# Antibody Fv design against an XRE family transcriptional regulator

Target, an XRE family transcriptional regulator from Betaproteobacteria (possibly one domain of it): MKTRVIDGIEIEESSGNVYADLGMPDAEEMLVKCHLAMKIEEIIKSRRWTQQQAAEVLGMPQPKLSKMLRGQFRGISQAKMLECLNLLGRDVQIVVGPARRTRARAAGRLDVVFA

Starting Fv, with heavy (H:) and light (L:) chains each numbered sequentially: VH: QVQLQQSDAELVKPGASVKISCKASGYTYTFSRIHWVKQKPEQGLEWIGYITIQTGTTKYNEKFKGKATLTADKSSSTAYMQLNSLTSEDSAVYFCKMGQDGYWGQGTTLTVSS VL: DIVMTQSQKFMSTSLGNRVSVTCKASQNKPILIAWFQQKPGQSPKTLIYSDTKRFSGVPDRFTGSGSGTDFTLTINNVQSEDLAEYFCQQSFRGTSTFGGGTKLEIK

Backbone model:
């Protein structure tokens, strides 16, 4: 969700990562988790499951699921969130893109793409 | 294109063990599950279990615990199923299947014969 | 364990007809349903996954439906190539079970 309009004025974020704008040291990981949590919630809503039913499917306590879906996922590994997607019936692929050699940026970035 | 290539048919004696392979190609599948399925002639399908190749995480049908052992080699993208203490009841075609996108291997026929 | 029952082992129909293959779960859990087609001597092929989603290349005359404990694969406008056995599969918390299968014959 990339809508940034305030009172009819479009505000452009400085980095495209709200966690980096807040100075968080794990900003890239947090952004990935944010996108994964958003997709998990989307799938649960499309199935019309209650959070209690979804927690049963995912094999986790409902309070933990609720916290994860509200953005409190620092203590939940990416691997666990990918497992959640598997349990919800979604396959996950990891794609390594081409090398980046055109700028001073030394590190690649990790993106989440939903089909 | 995604492909699951299984090892060749096996003819073995009772009491032996066998290891069936399932090599995945076509893309990286770190968190896709490889499921194993048994089919005896003129019978239905039985789910044996799955393995997530990248993590080694497994889950088994309780009926097959002790009979089947699932392993993986993530460097070669290959899943393995070892079947132990073979009897004639283990004679079947065994399939591997990738995740929810539903690609099936060609099957491996196991014949346990005295 | 959740047992999946396909009460009709055999069904017979004519070209162009509509048939429904049913599958019943022994427990009312939030399960995911898949449907497979298997022709003699071949590997199963996925028709439907995640209850209602058609696998790539599957004609739209195949549809999945149902909820709770009762699930249906509907085949509209049956064609001669639909002669096969059809299986349902449930998934819940990482475990799976298959239905016993339904053989469709075409007169």
């Amino acid at each position: 969700m990339k809508t940034r309009v305030i009172d009819g004025i479009e505000i452009e974020e400085s980095s495209g990562n709200v966690y980096a704008d807040l100075g968080m040291p794990d900003a890239e990981e947090m952004l990935v988790k944010c996108h994964l949590a958003m997709k998990i919630e989307e799938i649960i809503k499309s199935r019309r499951w209650t959070q209690q039913q979804a927690a049963e499917v995912l094999g986790m306590p409902q309070p933990k699921l609720s916290k994860m879906l509200r953005g409190q996922f620092r203590g939940i590994s990416q691997a666990k969130m990918l497992e959640c997607l598997n349990l919800l019936g979604r396959d996950v692929q990891i794609v390594v893109g081409p090398a980046r050699r055109t700028r001073a940026r030394a590190a690649g970035r990790l993106d989440v793409v939903f089909a | 294109q995604v492909q699951l290539q299984q090892s060749d048919a096996e003819l073995v004696k009772p009491g032996a063990s066998v290891k069936i392979s399932c090599k995945a190609s076509g893309y990286t599948y770190t968190f896709s599950r490889i499921h194993w399925v048994k089919q005896k002639p003129e019978q239905g399908l039985e789910w044996i279990g799955y393995i997530t190749i990248q993590t080694g995480t497994t889950k088994y049908n309780e009926k097959f615990k002790g009979k089947a052992t699932l392993t993986a080699d993530k460097s070669s993208s290959t899943a393995y199923m070892q079947l132990n203490s073979l009897t004639s009841e283990d004679s079947a075609v065994y399939f591997c299947k990738m995740g929810q996108d539903g690609y099936w291997g060609q099957g491996t026929t196991l014949t346990v014969s005295s | 364990d959740i047992v999946m029952t396909q009460s009709q082992k055999f069904m017979s129909t004519s070209l162009g007809n509509r048939v429904s293959v049913t599958c019943k779960a022994s427990q009312n859990k939030p399960i995911l349903i898949a449907w497979f087609q298997q022709k003699p001597g071949q590997s199963p092929k996925t028709l439907i996954y995640s209850d209602t989603k058609r696998f790539s290349g599957v004609p739209d005359r195949f549809t999945g439906s149902g909820s709770g404990t009762d699930f249906t694969l509907t085949i509209n406008n049956v064609q001669s190539e639909d002669l096969a056995e059809y299986f349902c599969q449930q998934s819940f918390r990482g475990t799976s079970t298959f239905g016993g299968g339904t053989k469709l014959e075409i007169k």

All structures and outcomes here are computed predictions, not experimental measurements.

Round 1. The mutation is S to E at position H:32, in CDR-H1, where the serine hydrogen-bonds to the backbone of target V92. The binder bearing it is predicted to engage the target less tightly than the starting design does, and it is dropped. The glutamate gives up that bond and lies against target D91, so its length and the meeting of like charges probably both count against it.

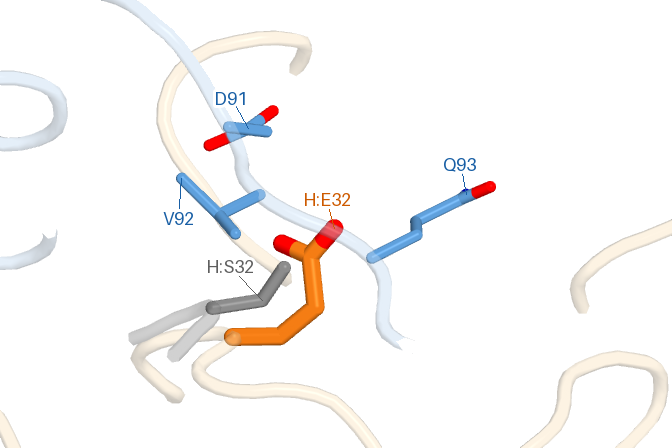
S to E at H:32 beside target D91, V92 and Q93, with the old side chain gray, the new one orange and target residues blue. The close-ups each come from a single predicted structure, whose polar contacts are dashed; the text follows the consensus of the predictions, so the two can differ.

Round 2. S to T at position L:50 changes a CDR-L2 residue that only grazes target R47 and G89. In this model, the mutation appears to leave the binder no better or worse at binding, and the serine stays. The threonine hydrogen-bonds to the backbone of G89, which seems to add little.

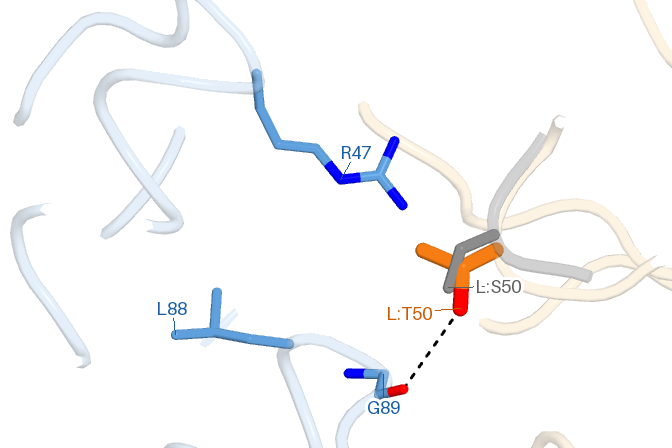
S to T at L:50, with target R47, L88 and G89.

Round 3. R to Q at position H:33 replaces a CDR-H1 arginine that brushes target E83, N86 and L87. Predicted affinity improves, making this the best design so far. The glutamine and nearby H:F31 both settle against N86, although H:S32 loses its bond to V92. The arginine had no salt bridge with E83, and a shorter, neutral side chain probably fits this helix face more easily.

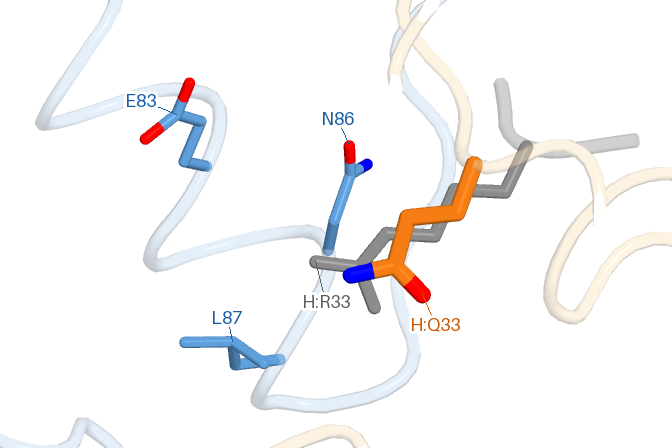
R to Q at H:33, with target E83, N86 and L87.

Round 4. The mutations are Y to H at position H:29, P to L at position L:30 and L to F at position L:32. H:Y29 shares a backbone hydrogen bond with target I94. In CDR-L1, L:P30 rests on target W49, Q53 and V57, and L:L32 on R47, W49 and L88. This binder is predicted to engage the target far less tightly than the best design so far, and all three are dropped.

The new residues keep the same partners. Elsewhere, H:T28 reaches V95, H:F31 trades N86 for V92, H:S32 regains its V92 bond and L:F92 leaves V57. Extra bulk around W49 may shift the fit, but no single mutation can be blamed.

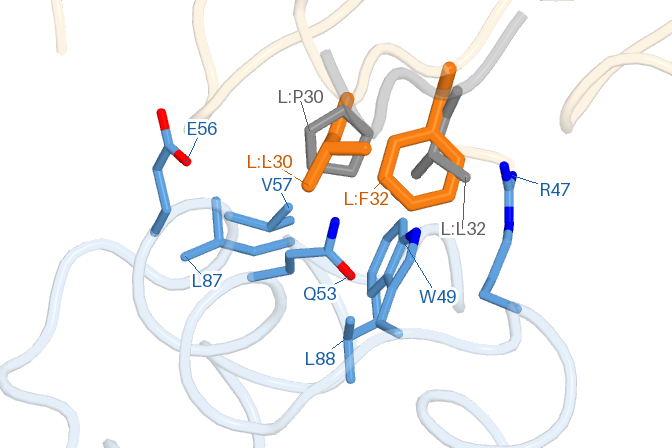
P to L at L:30 and L to F at L:32, with target R47, W49, Q53, E56, V57, L87 and L88.

Round 5. S to D at position L:50 alters the serine lying at the edge of target R47. In this model, the mutation appears to leave the binder better at binding, and it joins H:Q33 in the best design so far. The aspartate forms a salt bridge with R47, which also pairs with L:D51. Since threonine made no difference here, the negative charge is the likely source of the gain.

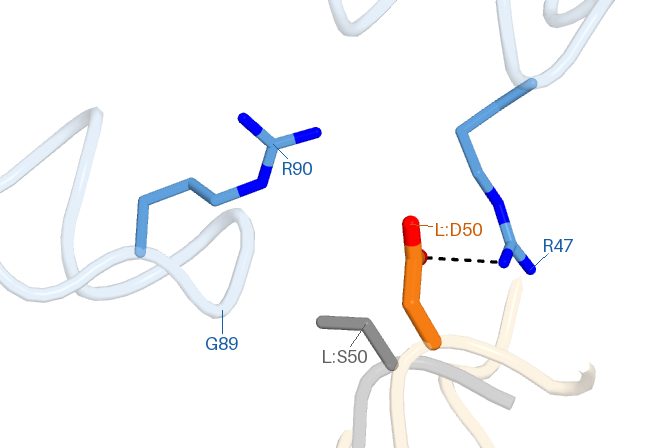
S to D at L:50, with target R47, G89 and R90.

Round 6. D to L at position H:101 replaces a CDR-H3 aspartate in faint contact with target G89. Predicted affinity is essentially unaltered, and the aspartate stays. The leucine lies against target D91 and hydrogen-bonds to it through its own backbone, without evident benefit.

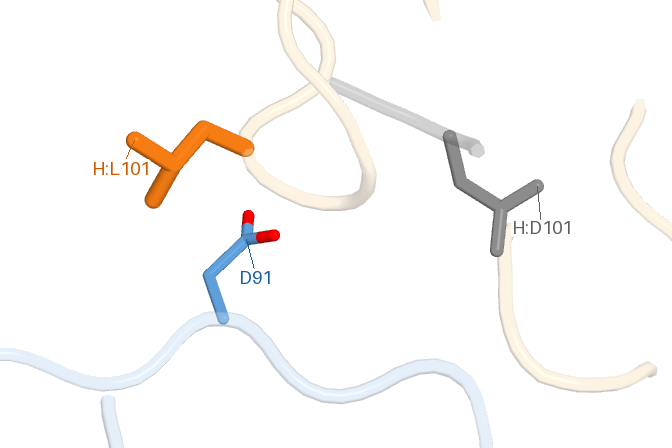
D to L at H:101 beside target D91, with the old binder laid onto the new pose.

Round 7. The mutations are Y to G at position H:29, Y to F at position H:50 and D to L at position L:50. H:Y29 leans on target I94 and bonds to its backbone, H:Y50 in CDR-H2 grazes L87, and L:D50 pairs with R47. The resulting binder is predicted to engage the target far less tightly than the best design so far, and none is kept.

The glycine hardly reaches I94, the phenylalanine has no lasting contact, and the leucine exchanges the salt bridge for contact with G89. H:S32 also loses its hold on D91, and L:L32 leaves R47. Losing the salt bridge and the I94 bond could each matter, but their effects are not separated.

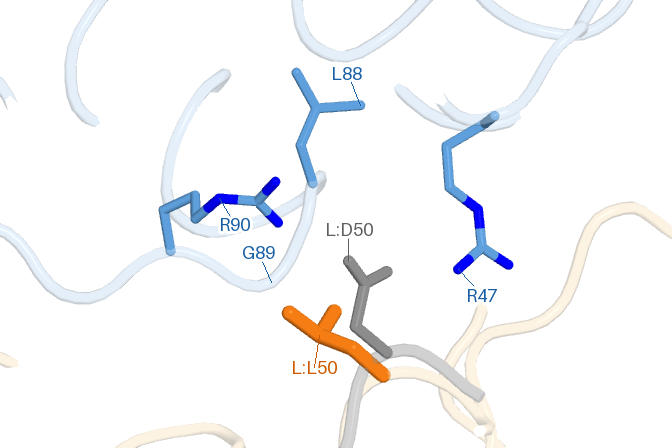
D to L at L:50, with target R47, L88, G89 and R90.

Round 8. The mutations are T to I at position H:52, D to L at position H:101 and R to A at position L:93. H:T52 in CDR-H2 has no stable target contact, and H:D101 skims G89. L:R93 in CDR-L3 lies along target E56 and V57 and hydrogen-bonds to the E56 backbone. In this model, the set appears to leave the binder better at binding, and all three enter the best design so far.

The isoleucine and nearby H:T57 now rest against E83, the leucine meets D91 as before, and the alanine retains only V57. H:L101 was neutral alone, so the gain may come from closer packing around E83, from removing a long, flexible arginine, or from the combination.

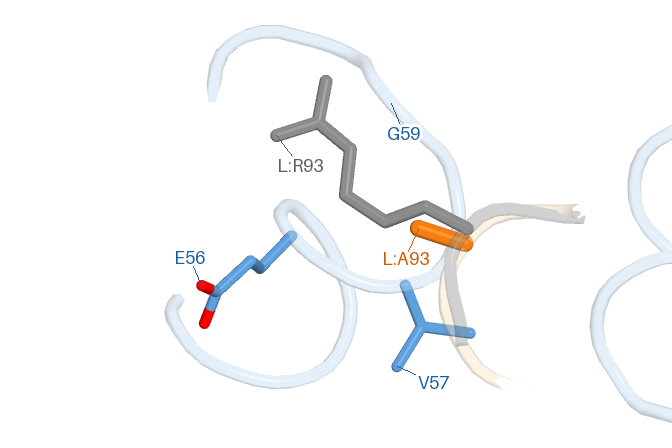
R to A at L:93, with target E56, V57 and G59.

Round 9. L to D at position H:101 reverts the leucine that touches target D91 and bonds to it through the backbone. Predicted affinity is about the same, and the leucine stays. The aspartate loses those contacts and sits near the like charge of D91, yet no clear penalty follows. This suggests that the previous gain owes little to H:101.

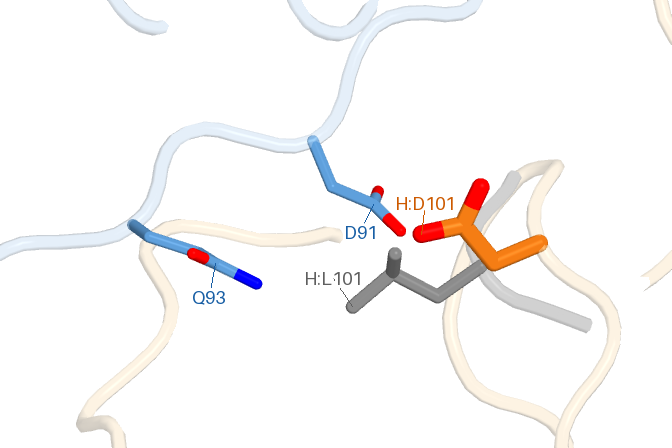
L to D at H:101, with target D91 and Q93.

Round 10. Y to L at position H:29 changes the CDR-H1 residue whose backbone pairs with target I94. The binder bearing it is predicted to engage the target about as tightly as the best design so far, which keeps its tyrosine. The leucine preserves the bond and adds side-chain contact with I94, so an aromatic ring seems unnecessary here.

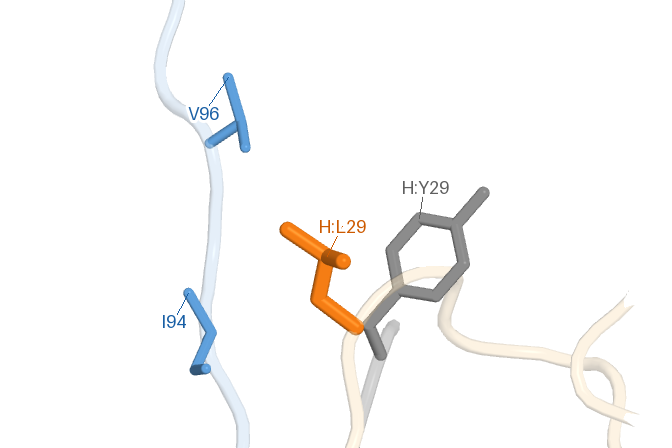
Y to L at H:29, with target I94 and V96.

Round 11. S to K at position H:32 replaces a serine that now touches and hydrogen-bonds to target D91. In this model, the mutation appears to leave the binder far worse at binding, and it is dropped. Despite its opposite charge, the lysine finds no steady contact with D91 or any other target residue, and H:T55 and H:T57 lose contacts with E83. Glutamate also lost ground here, so the position probably lacks room for a long side chain of either charge.

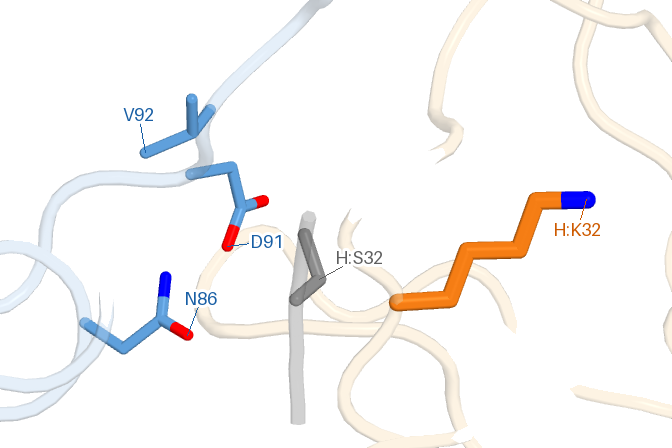
S to K at H:32, with target N86, D91 and V92.

Round 12. Y to F at position H:50 removes the hydroxyl from a tyrosine that just reaches target L87. Predicted affinity is essentially unaltered, and the tyrosine stays. The phenylalanine makes no lasting contact, so the hydroxyl seems dispensable and the large loss in round 7 more likely involves the other mutations.

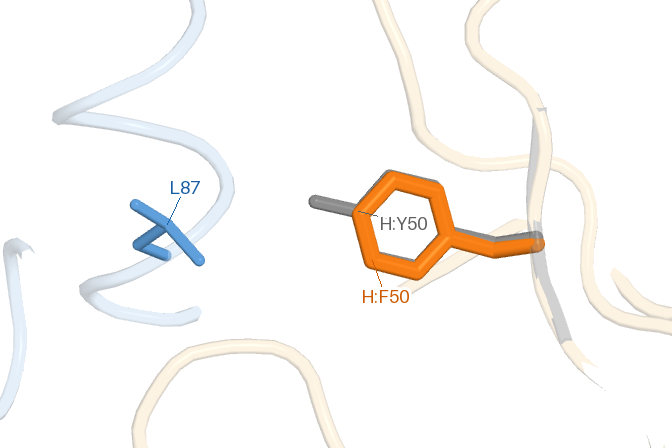
Y to F at H:50, with target L87.

Round 13. T to W at position H:28 enlarges a CDR-H1 residue resting on target Q93. This binder is predicted to engage the target about as tightly as the best design so far, and the mutation is not kept. The tryptophan lies on V95 instead, apparently an even exchange along the same strand.

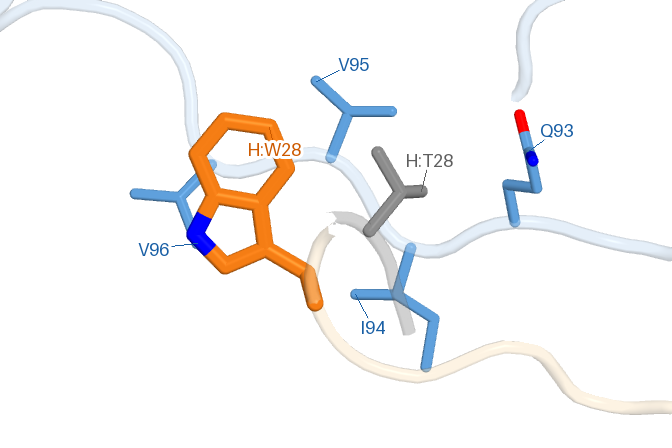
T to W at H:28, with target Q93, I94, V95 and V96.

Round 14. K to E at position L:53 reverses a CDR-L2 charge close to the positively charged target R90. In this model, the mutation appears to leave binding no better or worse, and the lysine stays. The glutamate neither pairs with R90 nor holds any other contact, which suggests that the original repulsion is weak.

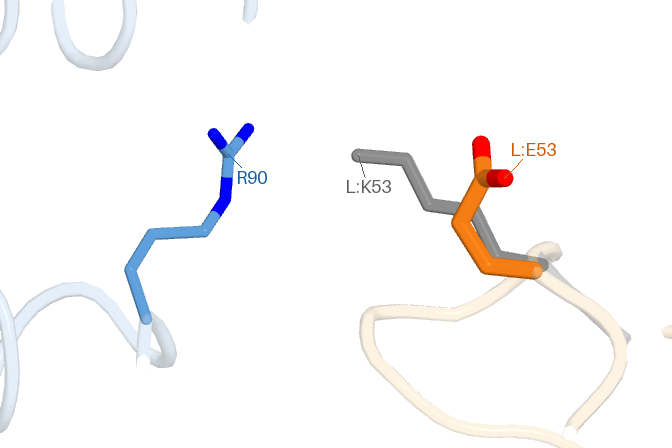
K to E at L:53, with target R90.

Round 15. The mutations are F to M at position H:31, T to R at position H:55 and K to W at position L:53. H:F31 covers target L82, E83 and N86, and its backbone hydrogen-bonds to N86 and V92. H:T55 in CDR-H2 hydrogen-bonds to E83, and L:K53 sits near R90. Predicted affinity is heavily compromised, and all three are dropped.

The methionine keeps L82 and the V92 bond, but leaves E83 and N86 for contact with V92 and I94. The arginine lies on A79 without pairing with E83, and the tryptophan finds no stable partner. H:S32 gains a bond to the V92 backbone, while H:T57 no longer rests on E83. Loosening around E83 and N86 is a plausible cause, though none of these mutations is tested alone.

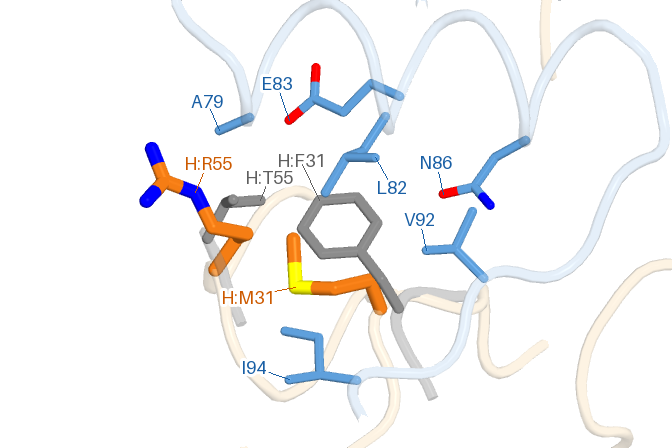
F to M at H:31 and T to R at H:55, with target A79, L82, E83, N86, V92 and I94.

The best design overall is the one from round 8: VH: QVQLQQSDAELVKPGASVKISCKASGYTYTFSQIHWVKQKPEQGLEWIGYIIIQTGTTKYNEKFKGKATLTADKSSSTAYMQLNSLTSEDSAVYFCKMGQLGYWGQGTTLTVSS VL: DIVMTQSQKFMSTSLGNRVSVTCKASQNKPILIAWFQQKPGQSPKTLIYDDTKRFSGVPDRFTGSGSGTDFTLTINNVQSEDLAEYFCQQSFAGTSTFGGGTKLEIK

It carries R to Q at H:33, T to I at H:52, D to L at H:101, S to D at L:50 and R to A at L:93. It is predicted to bind far better than the starting design, with moderate confidence in the modelled interface.

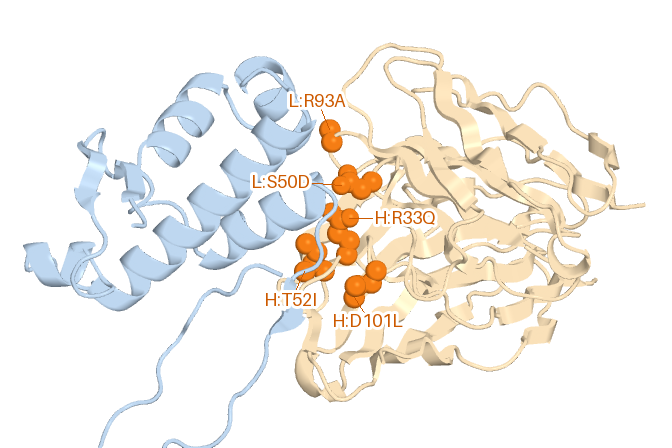
The final complex, with the target pale blue, the binder pale orange and side chains that differ from the start as orange spheres.

On the heavy chain, the predictions favor a small polar residue at H:32 beside target D91 and a neutral glutamine at H:33 against N86. The best design also lays H:F31 across L82, E83 and N86, surrounds E83 with H:I52, H:T55 and H:T57, and pairs the CDR-H1 backbone with V92 and I94. On the light chain, the predictions favor an acid at L:50, joining L:D51 at target R47. L:P30 and L:L32 cover the hydrophobic patch around W49, L:F92 and L:A93 meet V57, and L:K29 pairs with E56, though these roles are not tested singly.

The substitutions tried alone at H:28, H:29, H:50, H:101 and L:53 make little predicted difference. The clearest thing to avoid is a long, charged side chain at H:32. Less certainly, the predictions also disfavor adding bulk around W49, giving up the R47 salt bridge or the I94 backbone bond, and disturbing the contacts with E83 and N86.